Scientist: The target is the lysozyme inhibitor LprI-like N-terminal domain-containing protein from Vibrio.

Target sequence: MLKYLFFIGFIFSSSASASASASASASASASANASDECDYTLPLGSIVACYENKNEESDAVLNKSYNDLKKLVMGSPYDDETKGVYWSNIVKSQKNWIQMRDSQCLAKGVFFENGTDLQRIEIKKCLFLSTEIRVLYLNEEILFIKNLP

Starting binder: SALEVAQYLNKLVLDLFEAYMKGKVNSNAEEAKEVRELVNEVLDAIEEAFEADEEEMAELVEDIREEVQELIELLEEQGLDVDEDVPEAVAN

Predicted starting complex, target first:
């Protein structure tokens, strides 16, 4: 007789599936428990699809947080040069983060056999978890801007 | 049911491999290859069981259970503390 214990380990991934239609409904629960993980009792192809959907959702939340930060900065009382320098560096930061995330998750993927659903699961899980962490960073930046004098 | 056991074994293998990947920093290439090949063989067998009728699935699951036991033993030989990192593997 076997006993079940579930482990939650997290590396984030994104499939770049963000949608402009994610208006008022794009909020993600920050739970690190079973609700953030796909059901591993399912066939592997179903687990792949589950992480693909989680990536679509986290990409939508990421884009919303990024746009909210932009709106907050551009609406602040600072002069245009200050806002422009800040935002141009955030743009650069975001582009570099996307490249870093994608490279790190592809690197992890080489240890799984090419063309298998196991490889797809691990890469997509990595992208999802990384994107969730980035959302937290953007939300902290939003708080930083809000608290400026 | 045979389906429930196949589902359990599927999750167990995935959890075992994840624990192996997290816990193995310095495994040599041959050890890592041996684990990867056995994991893929077992997962392929489980996928076949998912597609089988109930009678065939029950037979496949018994063979898969033995292969999972071999996987657990292989991982323990390579230093994974299965009791601590994958407690569900030792519930029997």
């Amino acid at each position: 007789m076997l006993k079940y214990l579930f482990f939650i380990g997290f590396i984030f991934s994104s499939s770049a599936s963000a949608s402009a239609s994610a208006s008022a409904s794009a909020s993600a629960s920050a739970s690190a428990n079973a609700s953030d993980e796909c059901d591993y009792t399912l066939p592997l192809g179903s687990i792949v699809a589950c992480y693909e959907n989680k990536n679509e959702e986290s990409d939508a939340v990421l884009n919303k947080s990024y746009n909210d930060l932009k709106k907050l900065v551009m609406g602040s009382p600072y002069d245009d040069e200050t806002k422009g320098v800040y935002w141009s560096n955030i743009v650069k930061s975001q582009k570099n983060w996307i490249q870093m995330r994608d490279s790190q998750c592809l690197a992890k993927g080489v240890f799984f056999e090419n063309g298998t659903d196991l490889q797809r699961i691990e890469i997509k899980k990595c992208l999802f978890l990384s994107t969730e962490i980035r959302v937290l960073y953007l939300n902290e930046e939003i708080l930083f801007i809000k608290n400026l004098p | 049911s045979a389906l429930e056991v196949a589902q359990y074994l599927n999750k167990l293998v995935l959890d075992l491999f994840e624990a192996y990947m997290k816990g193995k920093v310095n495994s040599n290439a041959e050890e890592a290859k041996e684990v990867r090949e056995l994991v893929n063989e077992v997962l392929d067998a489980i996928e076949e069981a998912f597609e089988a009728d109930e009678e065939e699935m029950a037979e496949l699951v018994e063979d898969i259970r033995e292969e999972v036991q071999e996987l657990i033993e292989l991982l323990e030989e390579q230093g994974l503390d299965v009791d601590e990192d994958v407690p569900e593997a030792v519930a029997n």

Colleague: Every structure and binding outcome here comes from computation, not from measurement.

Scientist: Round one changes the binder's asparagine 10 to arginine, proline 87 to isoleucine and alanine 91 to tyrosine. What happens?

Colleague: Predicted binding is greatly reduced. Asn10, in helix 1, hydrogen-bonds to the backbone of target Tyr40 and Leu42, while both helix 4 residues lack lasting contacts. The variant cannot be placed reliably, perhaps because arginine is too long for those bonds. The starting design remains our template.

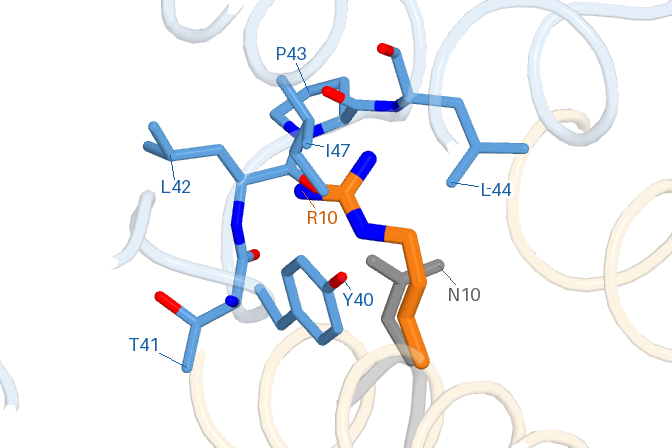
Asparagine 10 to arginine, overlaid on the earlier pose near target Tyr40 and Leu42, with the old side chain gray, the new orange and target residues blue. Each close-up shows one of several predicted models, with close polar atoms joined by dashes; a bond that most other predictions lack is treated as absent in the text.

Scientist: What about lysine 11 to threonine?

Colleague: By the model, it is far less likely to bind. Lys11 rests against target Tyr40 and Thr41, and no dependable arrangement emerges without it. Short, branched threonine probably lacks lysine's reach and suits the helix less well.

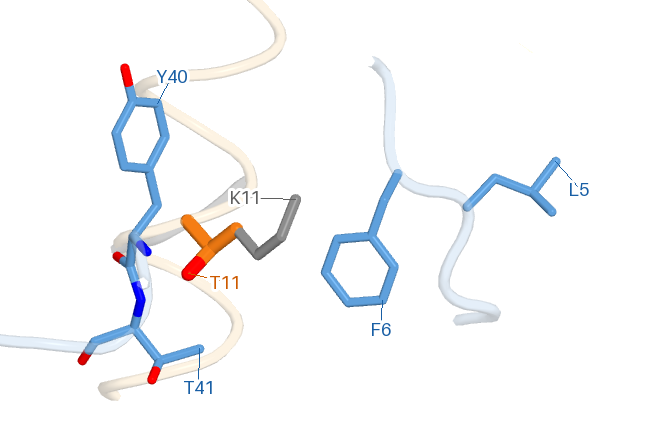
Lysine 11 to threonine, overlaid on the earlier pose near target Tyr40 and Thr41.

Scientist: And valine 86 to asparagine with alanine 89 to lysine?

Colleague: Predicted binding is essentially unchanged. The binder shifts, but neither helix 4 position engages the target consistently, before or after. The template stays.

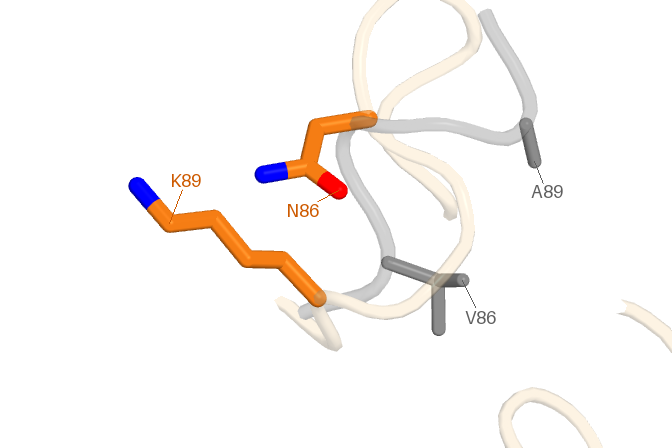
Valine 86 to asparagine and alanine 89 to lysine, with the old binder overlaid on the new pose.

Scientist: Round four pairs asparagine 10 to threonine with alanine 91 to isoleucine.

Colleague: Predicted binding is sharply reduced, with no trustworthy placement. Threonine may be too short for Asn10's bonds to the target backbone, although both rounds replacing Asn10 also alter Ala91.

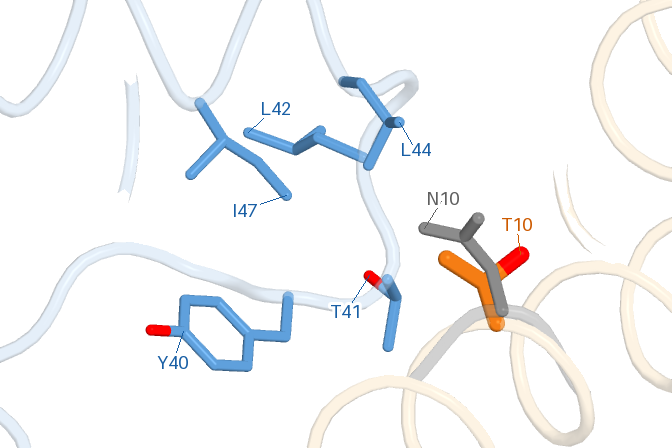
Asparagine 10 to threonine, overlaid on the earlier pose near target Tyr40 and Leu42.

Scientist: How do leucine 14 to isoleucine and glutamate 18 to aspartate fare?

Colleague: The model makes that variant less likely to bind. In helix 1, Leu14 lies against target Tyr40 and Leu44, and Glu18 forms a salt bridge with target Lys125. Shorter aspartate might strain that bridge, but the new contacts are uncertain and neither mutation is isolated.

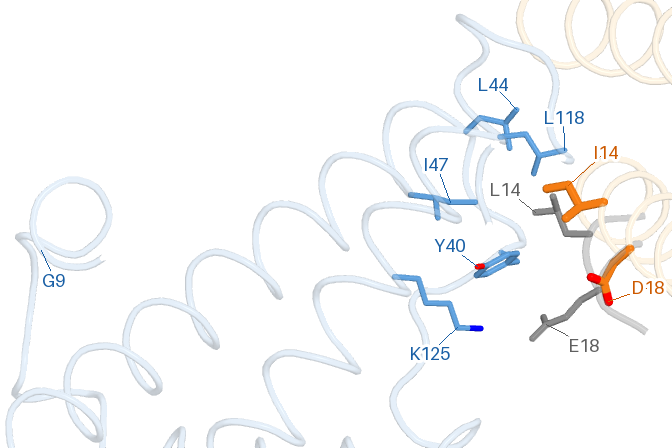
Leucine 14 to isoleucine and glutamate 18 to aspartate, near target Tyr40, Leu44 and Lys125.

Scientist: Next come glutamate 18 to valine, arginine 36 to phenylalanine and glutamate 88 to tyrosine.

Colleague: These greatly reduce predicted binding, leaving no convincing complex. Valine cannot form the salt bridge to target Lys125, a plausible cause. Arg36 in helix 2 only grazes target Phe111, and Glu88 has no regular partner, though either mutation could contribute.

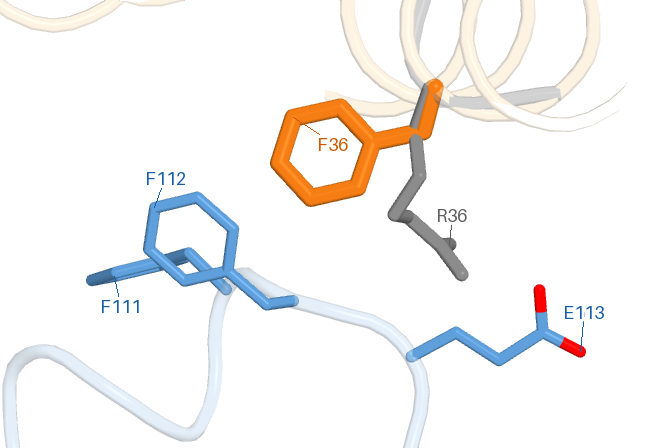
Arginine 36 to phenylalanine, overlaid on the earlier pose near target Phe111, Phe112 and Glu113.

Scientist: What follows from lysine 22 to glutamine and arginine 36 to lysine?

Colleague: Predicted binding is improved, and this becomes the template. The binder repositions, yet position 22 still lacks a steady contact, and Lys36 brushes target Phe111 as arginine does. The contacts don't explain the gain.

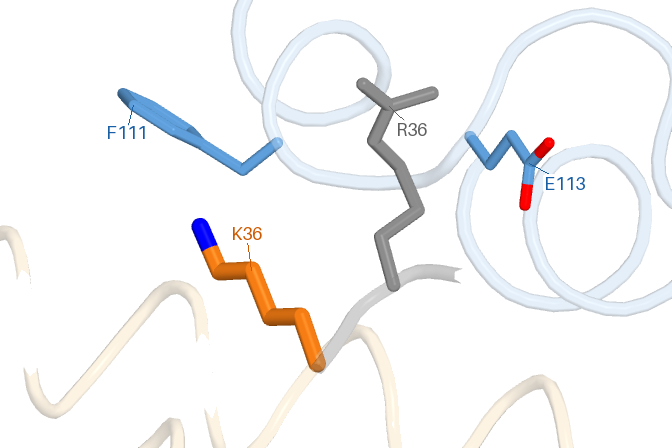
Arginine 36 to lysine, near target Phe111 and Glu113.

Scientist: Round eight combines glutamine 7 to leucine, leucine 12 to aspartate and leucine 14 to threonine.

Colleague: Binding becomes much less likely by the model, which settles on no clear placement. Gln7 normally meets target Thr41, and Leu12 makes no consistent target contact. Threonine offers target Tyr40 and Leu44 less hydrophobic surface, while aspartate might destabilize helix 1.

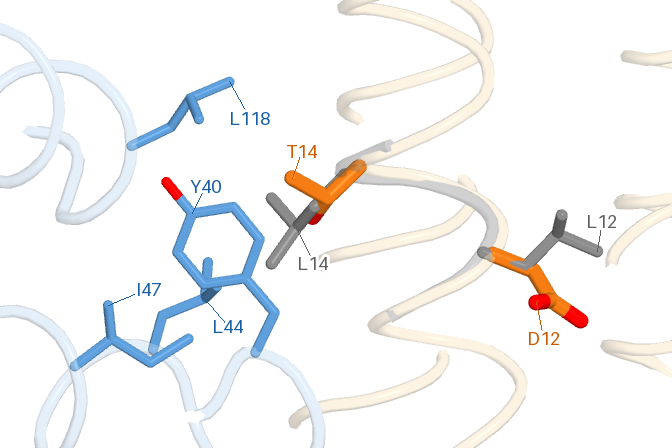
Leucine 14 to threonine and leucine 12 to aspartate, overlaid on the earlier pose near target Tyr40 and Leu44.

Scientist: And leucine 14 to glutamate, phenylalanine 17 to proline and phenylalanine 50 to glutamate?

Colleague: Predicted binding is heavily reduced, with no reliable complex. In the template, Leu14 meets target Tyr40 and Leu44, Phe17 meets target Phe112 and Leu118, and Phe50 covers target Pro43. Charges probably suit these nonpolar surfaces poorly, and proline may kink helix 1.

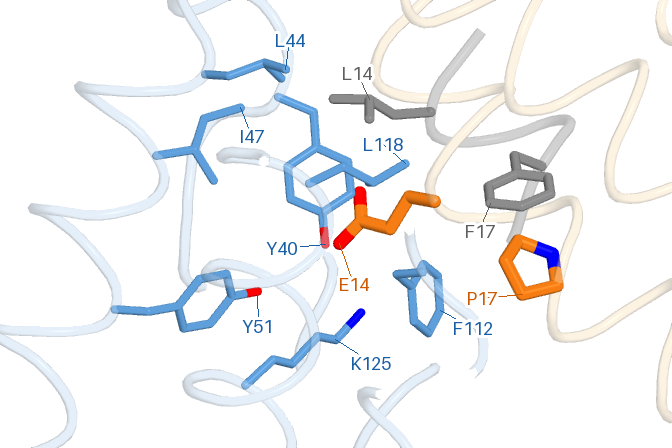
Leucine 14 to glutamate and phenylalanine 17 to proline, overlaid on the earlier pose near target Leu44, Phe112 and Leu118.

Scientist: What about glutamine 7 to arginine, phenylalanine 17 to histidine and leucine 43 to valine?

Colleague: The model rates this far less likely to bind and cannot position it securely. Leu43, in helix 2, normally touches target Leu44. Smaller valine and more polar histidine could weaken the hydrophobic packing, while arginine may fit poorly beside target Thr41.

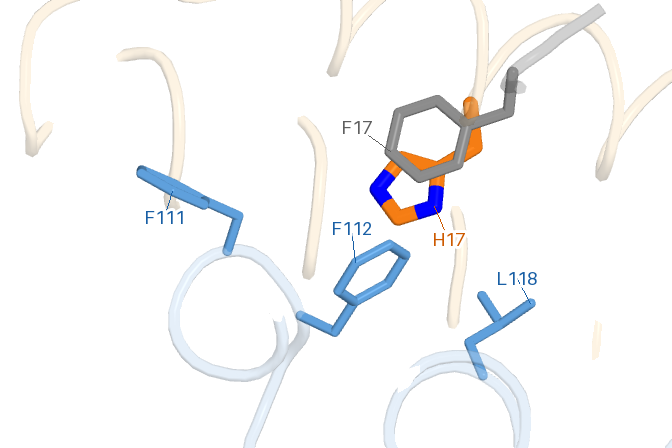
Phenylalanine 17 to histidine, near target Phe111, Phe112 and Leu118.

Scientist: Round eleven is glutamate 47 to glutamine.

Colleague: That improves predicted binding, so it joins the template. Glu47, in helix 2, contacts target Pro43 and Leu44 and hydrogen-bonds to the latter's backbone. In a shifted pose, Gln47 keeps both Leu44 interactions. A neutral amide may be easier to bury beside these nonpolar residues.

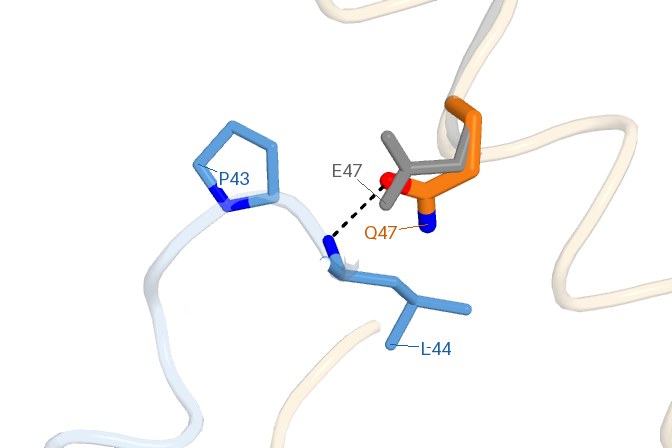
Glutamate 47 to glutamine near target Pro43 and Leu44, with the old binder overlaid on the new pose.

Scientist: How about glutamine 7 to arginine with glutamine 47 to glutamate?

Colleague: Predicted binding is greatly reduced, and the placement becomes uncertain. Restoring the charge beside target Leu44 undoes the previous mutation. The loss exceeds that round's gain, suggesting that arginine near target Thr41 also hurts.

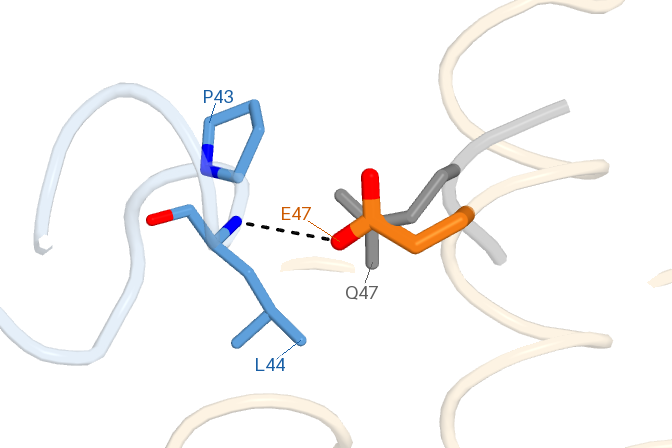
Glutamine 47 to glutamate, near target Pro43 and Leu44.

Scientist: And aspartate 81 to glutamate?

Colleague: It leaves predicted binding about the same, so the template stands. The pose moves, and this loop residue goes from no stable contact to skimming target Ala24, apparently too lightly to matter.

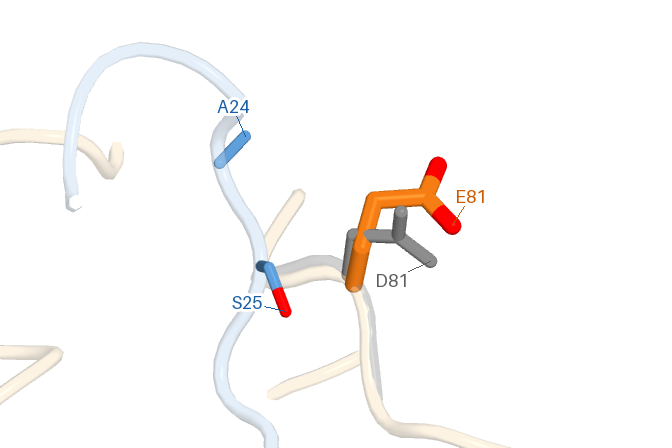
Aspartate 81 to glutamate near target Ala24 and Ser25, with the old binder overlaid on the new pose.

Scientist: Round fourteen brings leucine 14 to tyrosine and phenylalanine 50 to tyrosine.

Colleague: That design is much less likely to bind, by the model, and has no credible fit. Tyrosine may be too bulky where Leu14 meets target Tyr40 and Leu44. An added hydroxyl could also be unwelcome where Phe50 meets target Leu42 and Pro43.

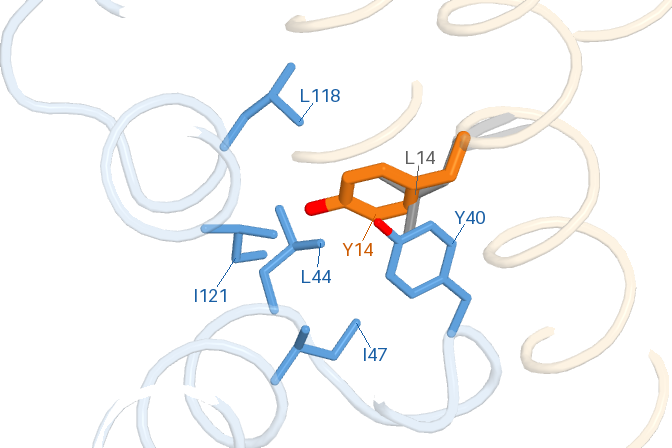
Leucine 14 to tyrosine, overlaid on the earlier pose near target Tyr40, Leu44 and Leu118.

Scientist: What of leucine 14 to isoleucine, aspartate 15 to glutamate and phenylalanine 17 to tyrosine?

Colleague: Predicted binding is improved, and all three enter the template. Ile14 retains target Tyr40 and Leu44 and adds Leu118. Glu15 leans on target Tyr40, which aspartate scarcely reaches. Tyr17 keeps the ring's contacts and adds a hydrogen bond to target Phe111's backbone. Binder Glu18 also gains packing against target Tyr40 and Glu122, plus a hydrogen bond to that tyrosine. No mutation earns sole credit, and Ile14's presence in round five suggests context matters.

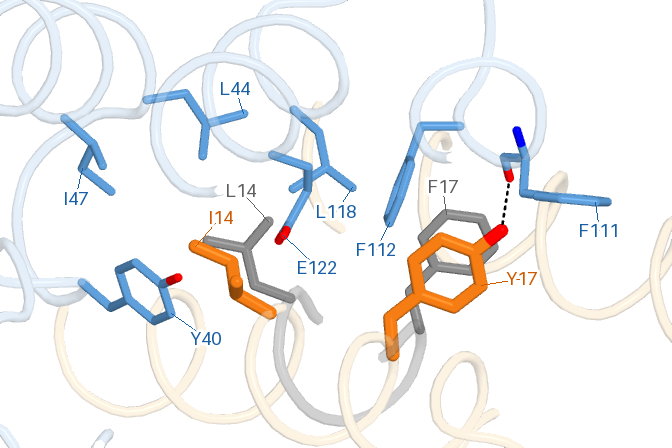
Leucine 14 to isoleucine and phenylalanine 17 to tyrosine, near target Tyr40, Phe111 and Leu118.

Scientist: And tyrosine 17 to alanine with glutamate 18 to leucine?

Colleague: Together they reduce predicted binding, so neither is kept. Ala17 loses target Phe111 and Phe112 and only brushes Leu118. Leu18 touches target Tyr40 and Phe112 and removes a like-charge pairing with target Glu122, but forfeits the hydrogen bond and salt bridge. Binder Glu15 also loses target Tyr40. The losses seem to outweigh the gains.

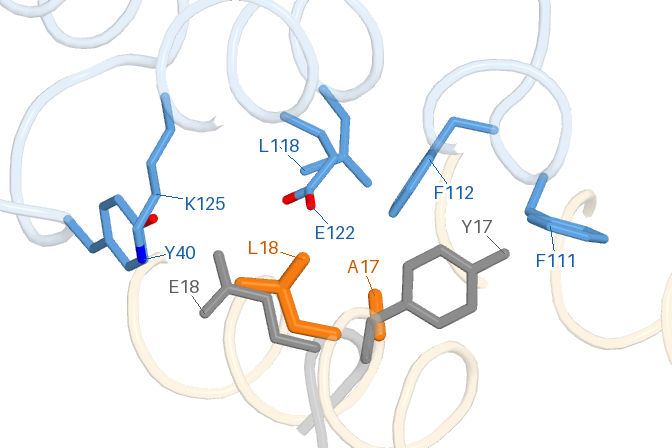
Tyrosine 17 to alanine and glutamate 18 to leucine, near target Tyr40, Phe112 and Lys125.

Scientist: Which design comes out best?

Colleague: The round fifteen template, which the model places confidently and finds far more likely to bind than the start. It carries Ile14, Glu15, Tyr17, Gln22, Lys36 and Gln47.

Final binder: SALEVAQYLNKLVIELYEAYMQGKVNSNAEEAKEVKELVNEVLDAIQEAFEADEEEMAELVEDIREEVQELIELLEEQGLDVDEDVPEAVAN

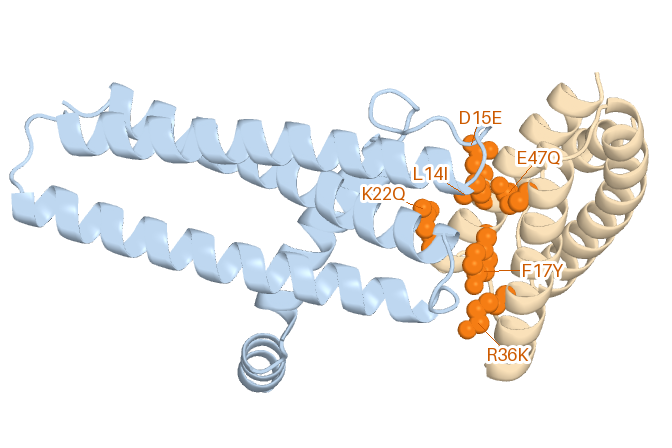
The final complex, with the target pale blue, the binder pale orange and side chains that differ from the start as orange spheres.

Scientist: So what does this target want from a binder?

Colleague: The predictions favor hydrophobic packing from helices 1 and 2, combined with hydrogen bonds to the target's backbone. For packing, that means a medium aliphatic residue at binder position 14 and an aromatic ring at 17, with Met21 against target Phe111 and Phe112, Leu43 against target Leu44, and Phe50 against target Pro43. Binder Asn10, Tyr17 and neutral Gln47 supply the backbone bonds.

They also favor Gln7, Lys11 and Glu15 along the target's Tyr40 and Thr41 loop, Glu18 reaching target Lys125, and Lys36 and Asn40 meeting target Glu113.

They disfavor threonine at 11. Less certainly, since these mutations come in combinations, they argue against arginine at 7, replacing Asn10 or Glu18, polar or bulky residues at 14, smaller residues at 17, and added polarity at 50.